# Nanobody variants against a VapC-like toxin

Our target is a VapC-like toxin from Pontimonas.

Target sequence: MRIVVEASVVVEAWINDSPLASQCRDILSSSECCVPDLVFSEVGHVFRTQERLRGVDLTHQFESFTSSPWSEYHVSEYASIAWPLRHDITFYDACYVGLALALEIPLVTLDRKLAGVATRYCEIVIPGE

Starting nanobody, numbered sequentially along the chain: QVKLEESGGGLVQAGGSLRLSCAASGSVSGLDDMGWFRQAPGKEREFVADIIFALGFIYYADSVKGRFTIYRDNYKNTVYLQMNSLKPEDTAVYYCNAHEDATNTEYWGQGTQVTVSS

Folding the sequences together gives this model.
Amino acid sequence: MRIVVEASVVVEAWINDSPLASQCRDILSSSECCVPDLVFSEVGHVFRTQERLRGVDLTHQFESFTSSPWSEYHVSEYASIAWPLRHDITFYDACYVGLALALEIPLVTLDRKLAGVATRYCEIVIPGE
Amino acid sequence: QVKLEESGGGLVQAGGSLRLSCAASGSVSGLDDMGWFRQAPGKEREFVADIIFALGFIYYADSVKGRFTIYRDNYKNTVYLQMNSLKPEDTAVYYCNAHEDATNTEYWGQGTQVTVSS
């Protein structure tokens, strides 16, 4: 099964130890995970912020994340599909939704605001539901 | 310089709700994230919730997940914390926090008291 993975799922899977985090890890391990390349910058920024807020070192988690077998896509490869979405959702979100549209596969996210808007464009999977 | 002003604290019965507000003023265009911490009597200050502006990422402490919601009004440079299903253990002074990555500068509000009676 191929899926597009939104950054919130990665963050939950890599830095939390909860039933939801386990569900996220299960989905990711059983699927071919497609991501826009910007996911690395987004997750890196979130981890850096979490280090400050929580007083922890997330080096191992980030190394593990970047070493995982992602199917990576450049926004330029599907820009004509993502760009029309720019007034409905943020363009960062459009990079995920546009990729899911282009590949005709589900978008997996924990961001319920994104999920509510994105159901118009692609199949949405929210872990834990 | 950035100035943070909290409001919305008070006394509430267990199971009740409150909404905290934090208005940012001054040189706010450089802020990268805003959020909330809290400190109960005799305890260390602890993280509650944060929103990263550019990415729209929201993160919660496990103790408040599902009960608290953080959101932003970009037009007013105000961040809110909606607190539902309040418990006596939520009693604390709640502090607004903001960070500017470019200068590595952290800003804090004065705090607002939340008291949850049983």

Every structure and binding outcome we discuss is a computed prediction, not a measurement.

## Val28→Thr and Ala54→Met

Here is the call for Val28→Thr with Ala54→Met: predicted binding is about flat. Binder position 28, in CDR1, makes no lasting contact with either side chain. In CDR2, alanine only grazes the target's Tyr92, while the longer methionine rests against it. That added contact brings the pair no clear gain, so we keep the starting design.

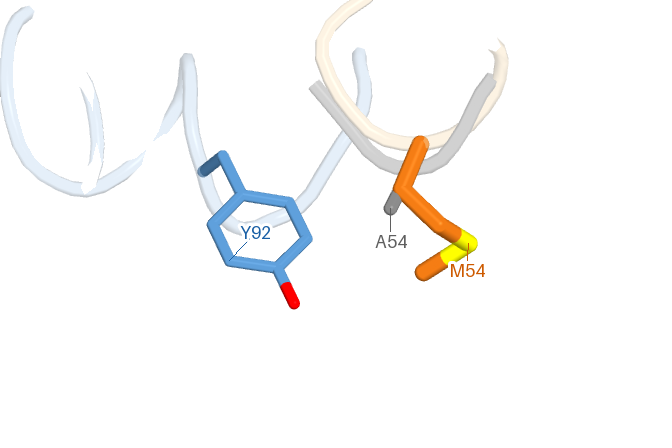
Ala54→Met beside target Tyr92, with the old side chain in gray, the new one in orange and the target in blue. Throughout, dashed lines are the polar contacts of just the one model drawn; some don't hold up in repeat predictions, and the text doesn't count them.

## Asp33→Glu, Leu55→Glu and Phe57→Leu

As for Asp33→Glu, Leu55→Glu and Phe57→Leu, this variant is predicted to bind far more loosely. Originally, binder Asp33 forms a salt bridge with target Arg52, Leu55 lies against target Glu42 and His45, and Phe57 covers target Ala7, Ser8, Val11 and Val46. The variant cannot be placed reliably, so repulsion between its Glu55 and the target's Glu42 is only one possible explanation.

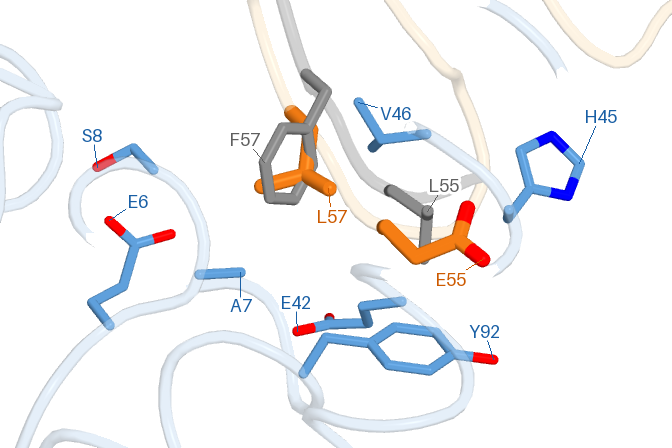
Phe57→Leu and Leu55→Glu, with target Ala7, Ser8, Glu42, His45 and Val46.

## Asp50→Ser and His99→Arg

What Asp50→Ser and His99→Arg do to predicted binding is weaken it sharply. Binder Asp50 normally touches target Leu53, and His99, in CDR3, leans on target Arg52. Putting one arginine beside another could be costly, but we have no dependable structure in which to check.

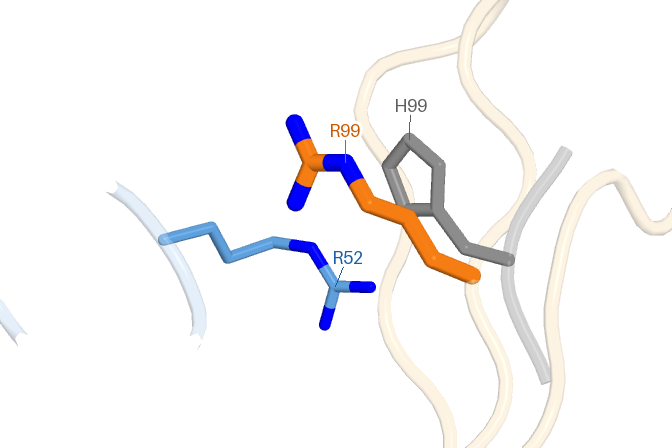
His99→Arg beside target Arg52.

## Phe57→Glu and Asp101→Asn

The call for Phe57→Glu with Asp101→Asn: predicted binding is far down. The first mutation puts a charge where a ring covered a largely nonpolar patch. The second removes the charge that paired with target Arg48. Either could hurt, and no convincing complex emerges.

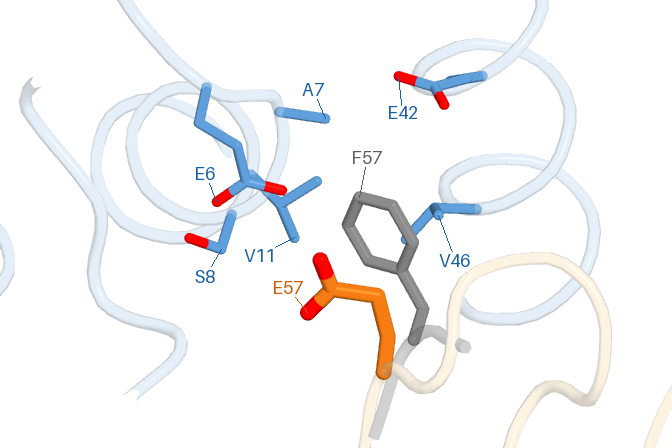
Phe57→Glu among target Ala7, Ser8, Val11 and Val46.

## Leu55→Asn and Tyr59→Trp

With Leu55→Asn and Tyr59→Trp, the nanobody is expected to bind much like the best design so far. Asparagine only brushes target Glu42 and Val46, giving up leucine's packing. Binder Tyr59, in CDR2, hydrogen-bonds to target Asn16 and Arg54; tryptophan instead bonds to target Gln50 and spreads over Val46, Thr49 and Leu53. Gains and losses may cancel, and we keep neither mutation.

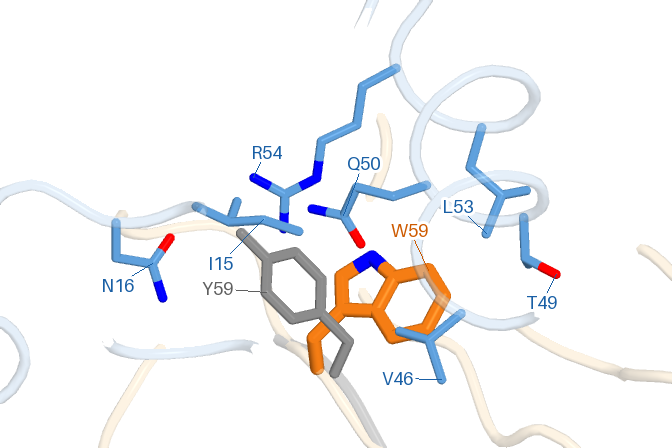
Tyr59→Trp with target Asn16, Val46, Thr49, Gln50, Leu53 and Arg54.

## Phe57→Tyr and Asp101→Glu

What Phe57→Tyr and Asp101→Glu do to modelled binding is leave it about as is. Tyrosine still meets target Ser8 and Val46, though no longer Ala7 and Val11, and glutamate preserves the salt bridge to target Arg48. Retaining the ring and the charge seems enough here, but the starting design stays.

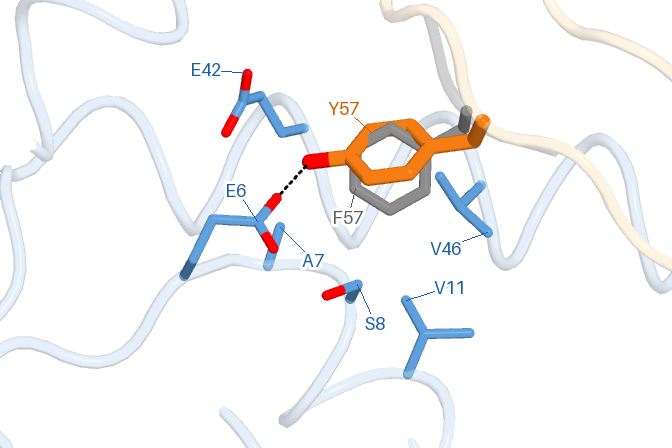
Phe57→Tyr with target Ala7, Ser8, Val11 and Val46.

## Asp33→Glu, Leu55→Arg and Tyr59→Arg

Here is the call for Asp33→Glu, Leu55→Arg and Tyr59→Arg: computed binding is steeply down. An arginine at binder position 55 might complement target Glu42, but one at 59 brings positive charge toward target Arg54, and the acid facing target Arg52 grows longer. Without a trustworthy placement, we cannot separate these effects.

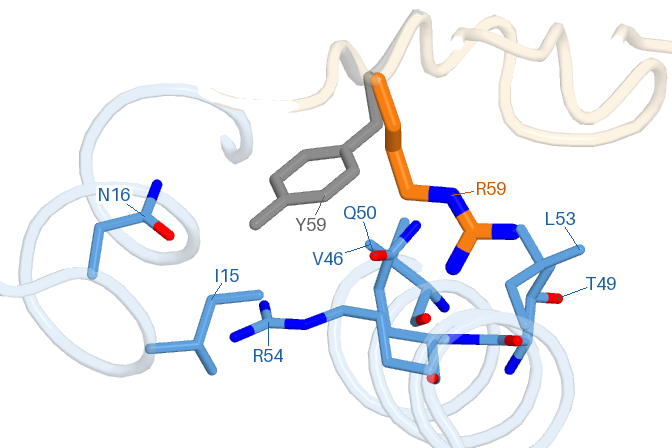
Tyr59→Arg, laid onto the earlier design's pose, near target Asn16, Gln50 and Arg54.

## Ile52→Ser and Tyr59→His

As for Ile52→Ser and Tyr59→His, the predicted hold on the target is much looser. Binder Ile52 sits against His45, Val46 and Thr49 on a target helix. Serine is probably too small to fill that space, and histidine may miss tyrosine's hydrogen bonds, though the variant's own contacts are unresolved.

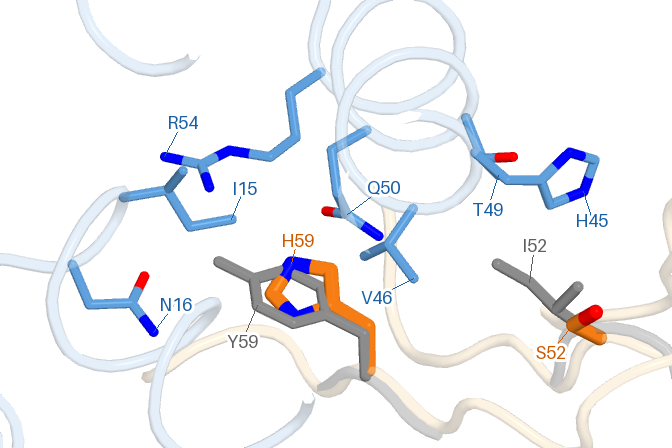
Tyr59→His and Ile52→Ser, laid onto the earlier design's pose, with target Asn16, His45, Val46, Thr49 and Arg54.

## Leu55→Thr and Phe57→Leu

Leu55→Thr and Phe57→Leu together weaken predicted binding greatly. Both shrink CDR2 side chains, one facing target Glu42 and His45, the other the patch around target Val11 and Val46. No reliable arrangement is found. Leucine is still hydrophobic, so perhaps binder position 57 also needs the breadth of a ring.

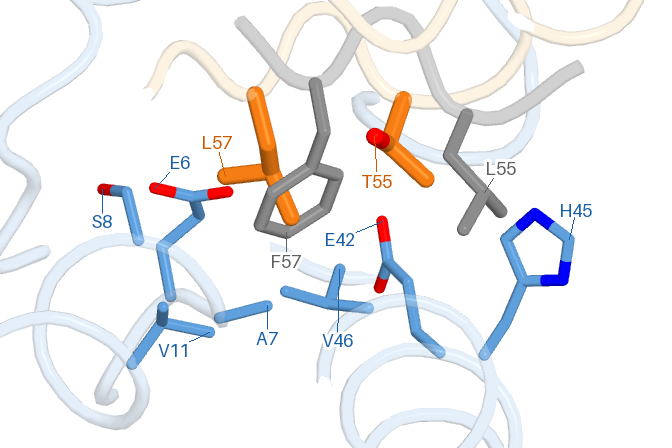
Phe57→Leu and Leu55→Thr with target Val11, Glu42, His45 and Val46.

## Asp33→Ser and Phe57→Leu

The call for Asp33→Ser with Phe57→Leu: expected binding is far down. Serine cannot form a salt bridge with target Arg52, the ring over target Val11 and Val46 is gone, and the binding geometry becomes uncertain. Phe57→Leu keeps appearing in heavy losses, which makes it a suspect, although it always has company.

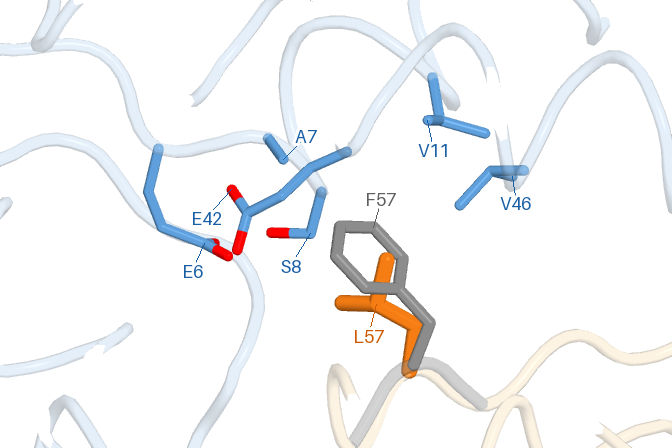
Phe57→Leu facing target Ala7, Ser8, Val11 and Val46.

## Ala54→Met, Leu55→Tyr and His99→Phe

With Ala54→Met, Leu55→Tyr and His99→Phe, the nanobody is predicted to bind more tightly. Its Tyr55 keeps leucine's contacts with target Glu42 and His45 and also reaches Tyr92, where the binder's Met54 now settles too. Phenylalanine takes over from histidine against target Arg52.

Aromatic rings stack well against other rings and against arginine's flat charged group, which may explain the gain. Methionine brought no clear benefit earlier, but we cannot credit any single mutation. We carry all three forward in the best design so far.

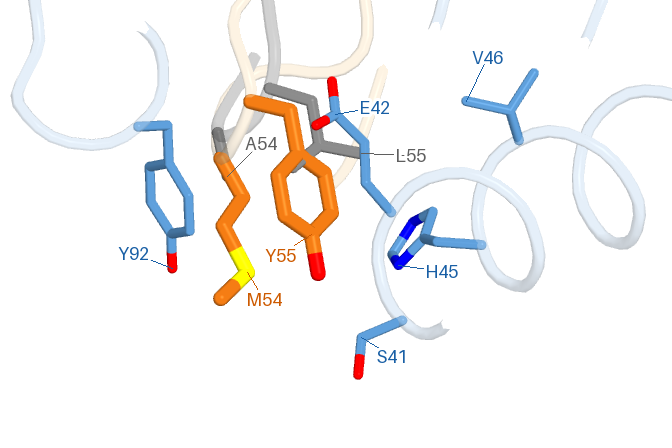
Leu55→Tyr and Ala54→Met with target Glu42, His45 and Tyr92.

## Asp33→Glu and Phe99→Tyr

What Asp33→Glu and Phe99→Tyr do to predicted binding is weaken it severely. We add only a methylene and a hydroxyl, yet the binder no longer docks convincingly. Both original residues contact target Arg52, so the fit around that arginine may leave little room for adjustment.

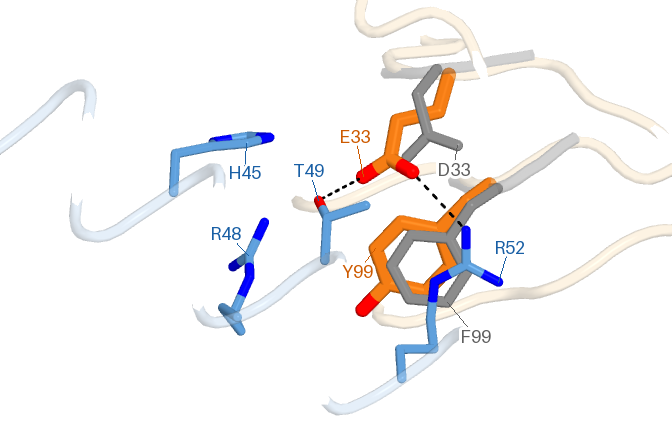
Asp33→Glu and Phe99→Tyr with target His45, Arg48, Thr49 and Arg52.

## Asp33→Tyr, Asp50→Gln and Tyr59→Pro

Here is the call for Asp33→Tyr, Asp50→Gln and Tyr59→Pro: modelled binding is sharply down. The binder gives up an acid facing target Arg52, alters a neighbor of target Leu53, and loses the side chain that bonds to target Asn16 and Arg54. Proline may also distort the backbone, but the complex is too uncertain to tell.

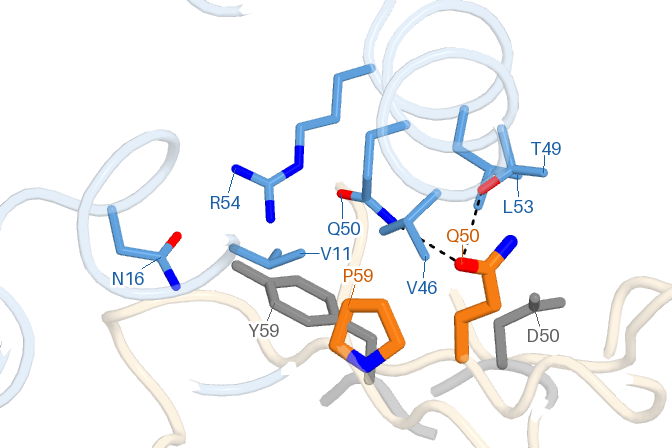
Tyr59→Pro and Asp50→Gln with target Asn16, Gln50, Leu53 and Arg54.

## Met54→Ala, Phe57→Tyr and Phe99→Glu

As for Met54→Ala, Phe57→Tyr and Phe99→Glu, this variant is predicted to bind more loosely. Its new contacts look attractive: Tyr57 hydrogen-bonds to target Glu6, Glu42 and the Ser8 backbone, binder Glu99 forms salt bridges with target Arg48 and Arg52, and binder Asp32 meets target His45.

However, alanine scarcely reaches target Tyr92, binder Ile52 leaves target His45, and binder Tyr59 loses its bond to target Asn16. Polar groups must shed water to pair up, so the new bonds may not repay these losses.

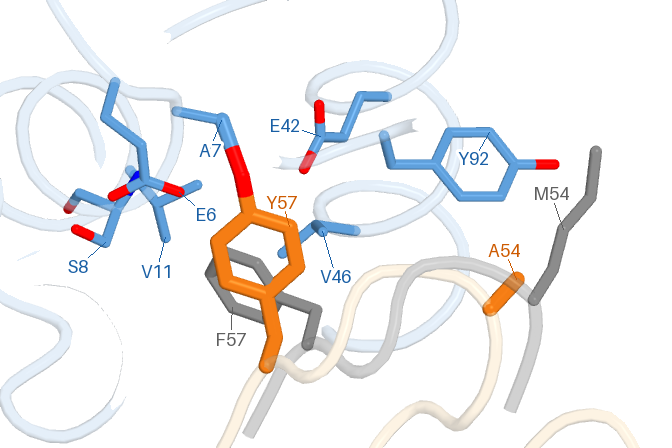
Phe57→Tyr and Met54→Ala with target Glu6, Ser8, Glu42 and Tyr92.

## Tyr55→Ser and Glu106→Tyr

Tyr55→Ser and Glu106→Tyr weaken computed binding by a wide margin. We lose both the ring spanning target Glu42, His45 and Tyr92 and a CDR3 salt bridge to target Arg52. Either loss could matter, and the variant has no well-defined position on the target.

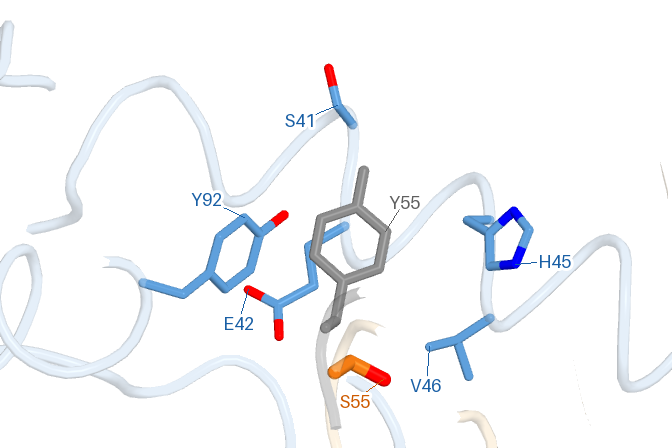
Tyr55→Ser beside target Glu42, His45 and Tyr92.

## Val28→Thr and Tyr59→Ala

The call for Val28→Thr with Tyr59→Ala: predicted binding is far up. In the best design so far, Tyr59 touches target Val11 and Gln50 and hydrogen-bonds to Asn16 and Arg54. Alanine merely skims target Gln50, but a backbone hydrogen bond appears between binder Tyr60 and target Arg54.

Binder Thr28 makes no persistent contact and was part of a neutral pair earlier, so alanine is the likelier cause. Perhaps a small side chain lets the neighboring backbone settle against the target, though the contacts alone hardly explain so large a gain. Both mutations go forward.

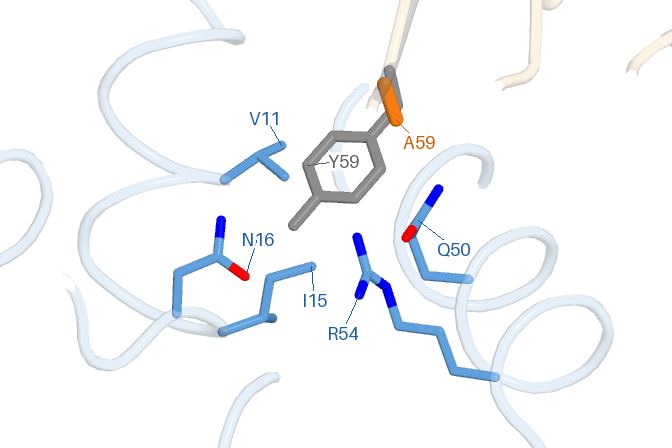
Tyr59→Ala with target Val11, Asn16, Gln50 and Arg54.

## Phe57→Asn, Phe99→Leu and Asp101→Glu

With Phe57→Asn, Phe99→Leu and Asp101→Glu, the nanobody is expected to bind far more loosely. Leucine still touches target Arg52, and glutamate still pairs with target Arg48. The clearest change is at binder position 57, where phenylalanine covered target Ser8, Val11 and Val46 and asparagine reaches only Val46. That points toward this missing ring, although losing the one at 99 may contribute.

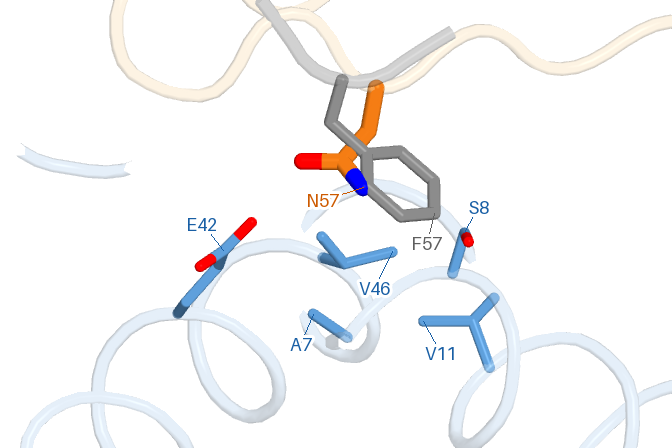
Phe57→Asn with target Ser8, Val11 and Val46.

## Met54→Ile and Ala59→Ser

What Met54→Ile and Ala59→Ser do to predicted binding is strengthen it. Isoleucine maintains the contact with target Tyr92 using a less flexible side chain. Serine stays small while turning a glancing contact with target Gln50 into a hydrogen bond. Either or both may help, and we keep the pair.

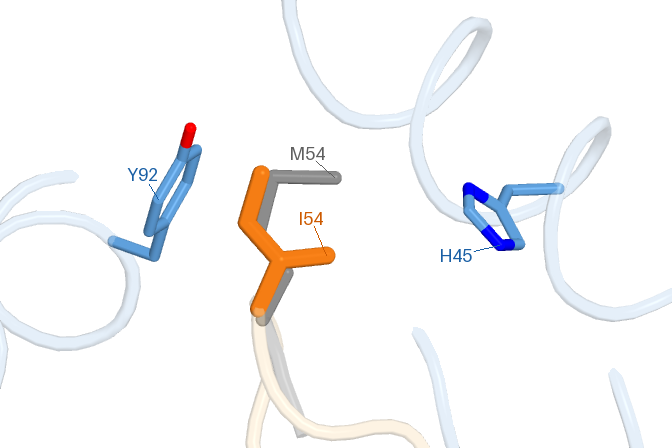
Met54→Ile beside target His45 and Tyr92.

## What this target wants from a binder

The best design overall carries Val28→Thr, Ala54→Ile, Leu55→Tyr, Tyr59→Ser and His99→Phe. It is predicted to bind far better than the start, with a confidently modelled interface.

Final sequence: QVKLEESGGGLVQAGGSLRLSCAASGSTSGLDDMGWFRQAPGKEREFVADIIFIYGFISYADSVKGRFTIYRDNYKNTVYLQMNSLKPEDTAVYYCNAFEDATNTEYWGQGTQVTVSS

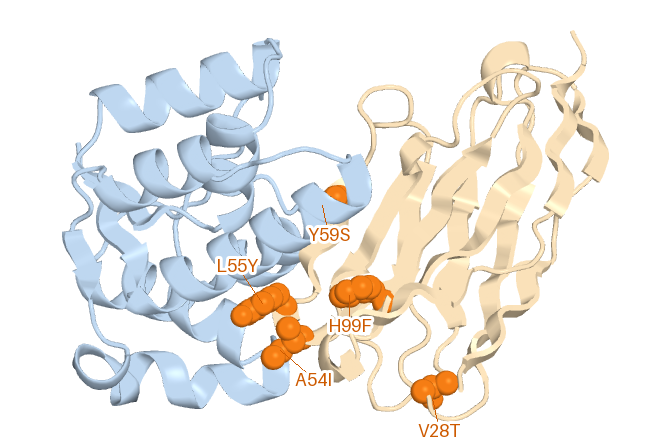
The whole final complex, with the target in pale blue, the binder in pale orange and side chains that differ from the start as orange spheres.

The predictions favor a CDR2 that lays hydrophobic and aromatic side chains across the target's helices. Binder Ile52 covers target His45, Val46 and Thr49; binder Ile54 and Tyr55 share target Tyr92; and binder Phe57 covers target Ala7, Ser8, Val11 and Val46. At binder position 59 they favor alanine or serine, alongside a backbone hydrogen bond between binder Tyr60 and target Arg54.

Around the target's arginines, they favor acids and a ring: binder Asp33, Glu106 and Phe99, joined by a hydrogen bond from Asn97, surround target Arg52, while binder Asp101 pairs with target Arg48. In the binder's framework, Phe37 and Phe47 meet target Leu53, and Lys65 pairs with target Glu12, though no variant tests them.

Because the mutations come in groups, our cautions are inferences. The predictions argue against replacing binder Asp33 or Asp50, shrinking Ile52, removing the ring at 57, or neutralizing the CDR3 acids. They also discourage trading well-fitted packing for extra hydrogen bonds and salt bridges.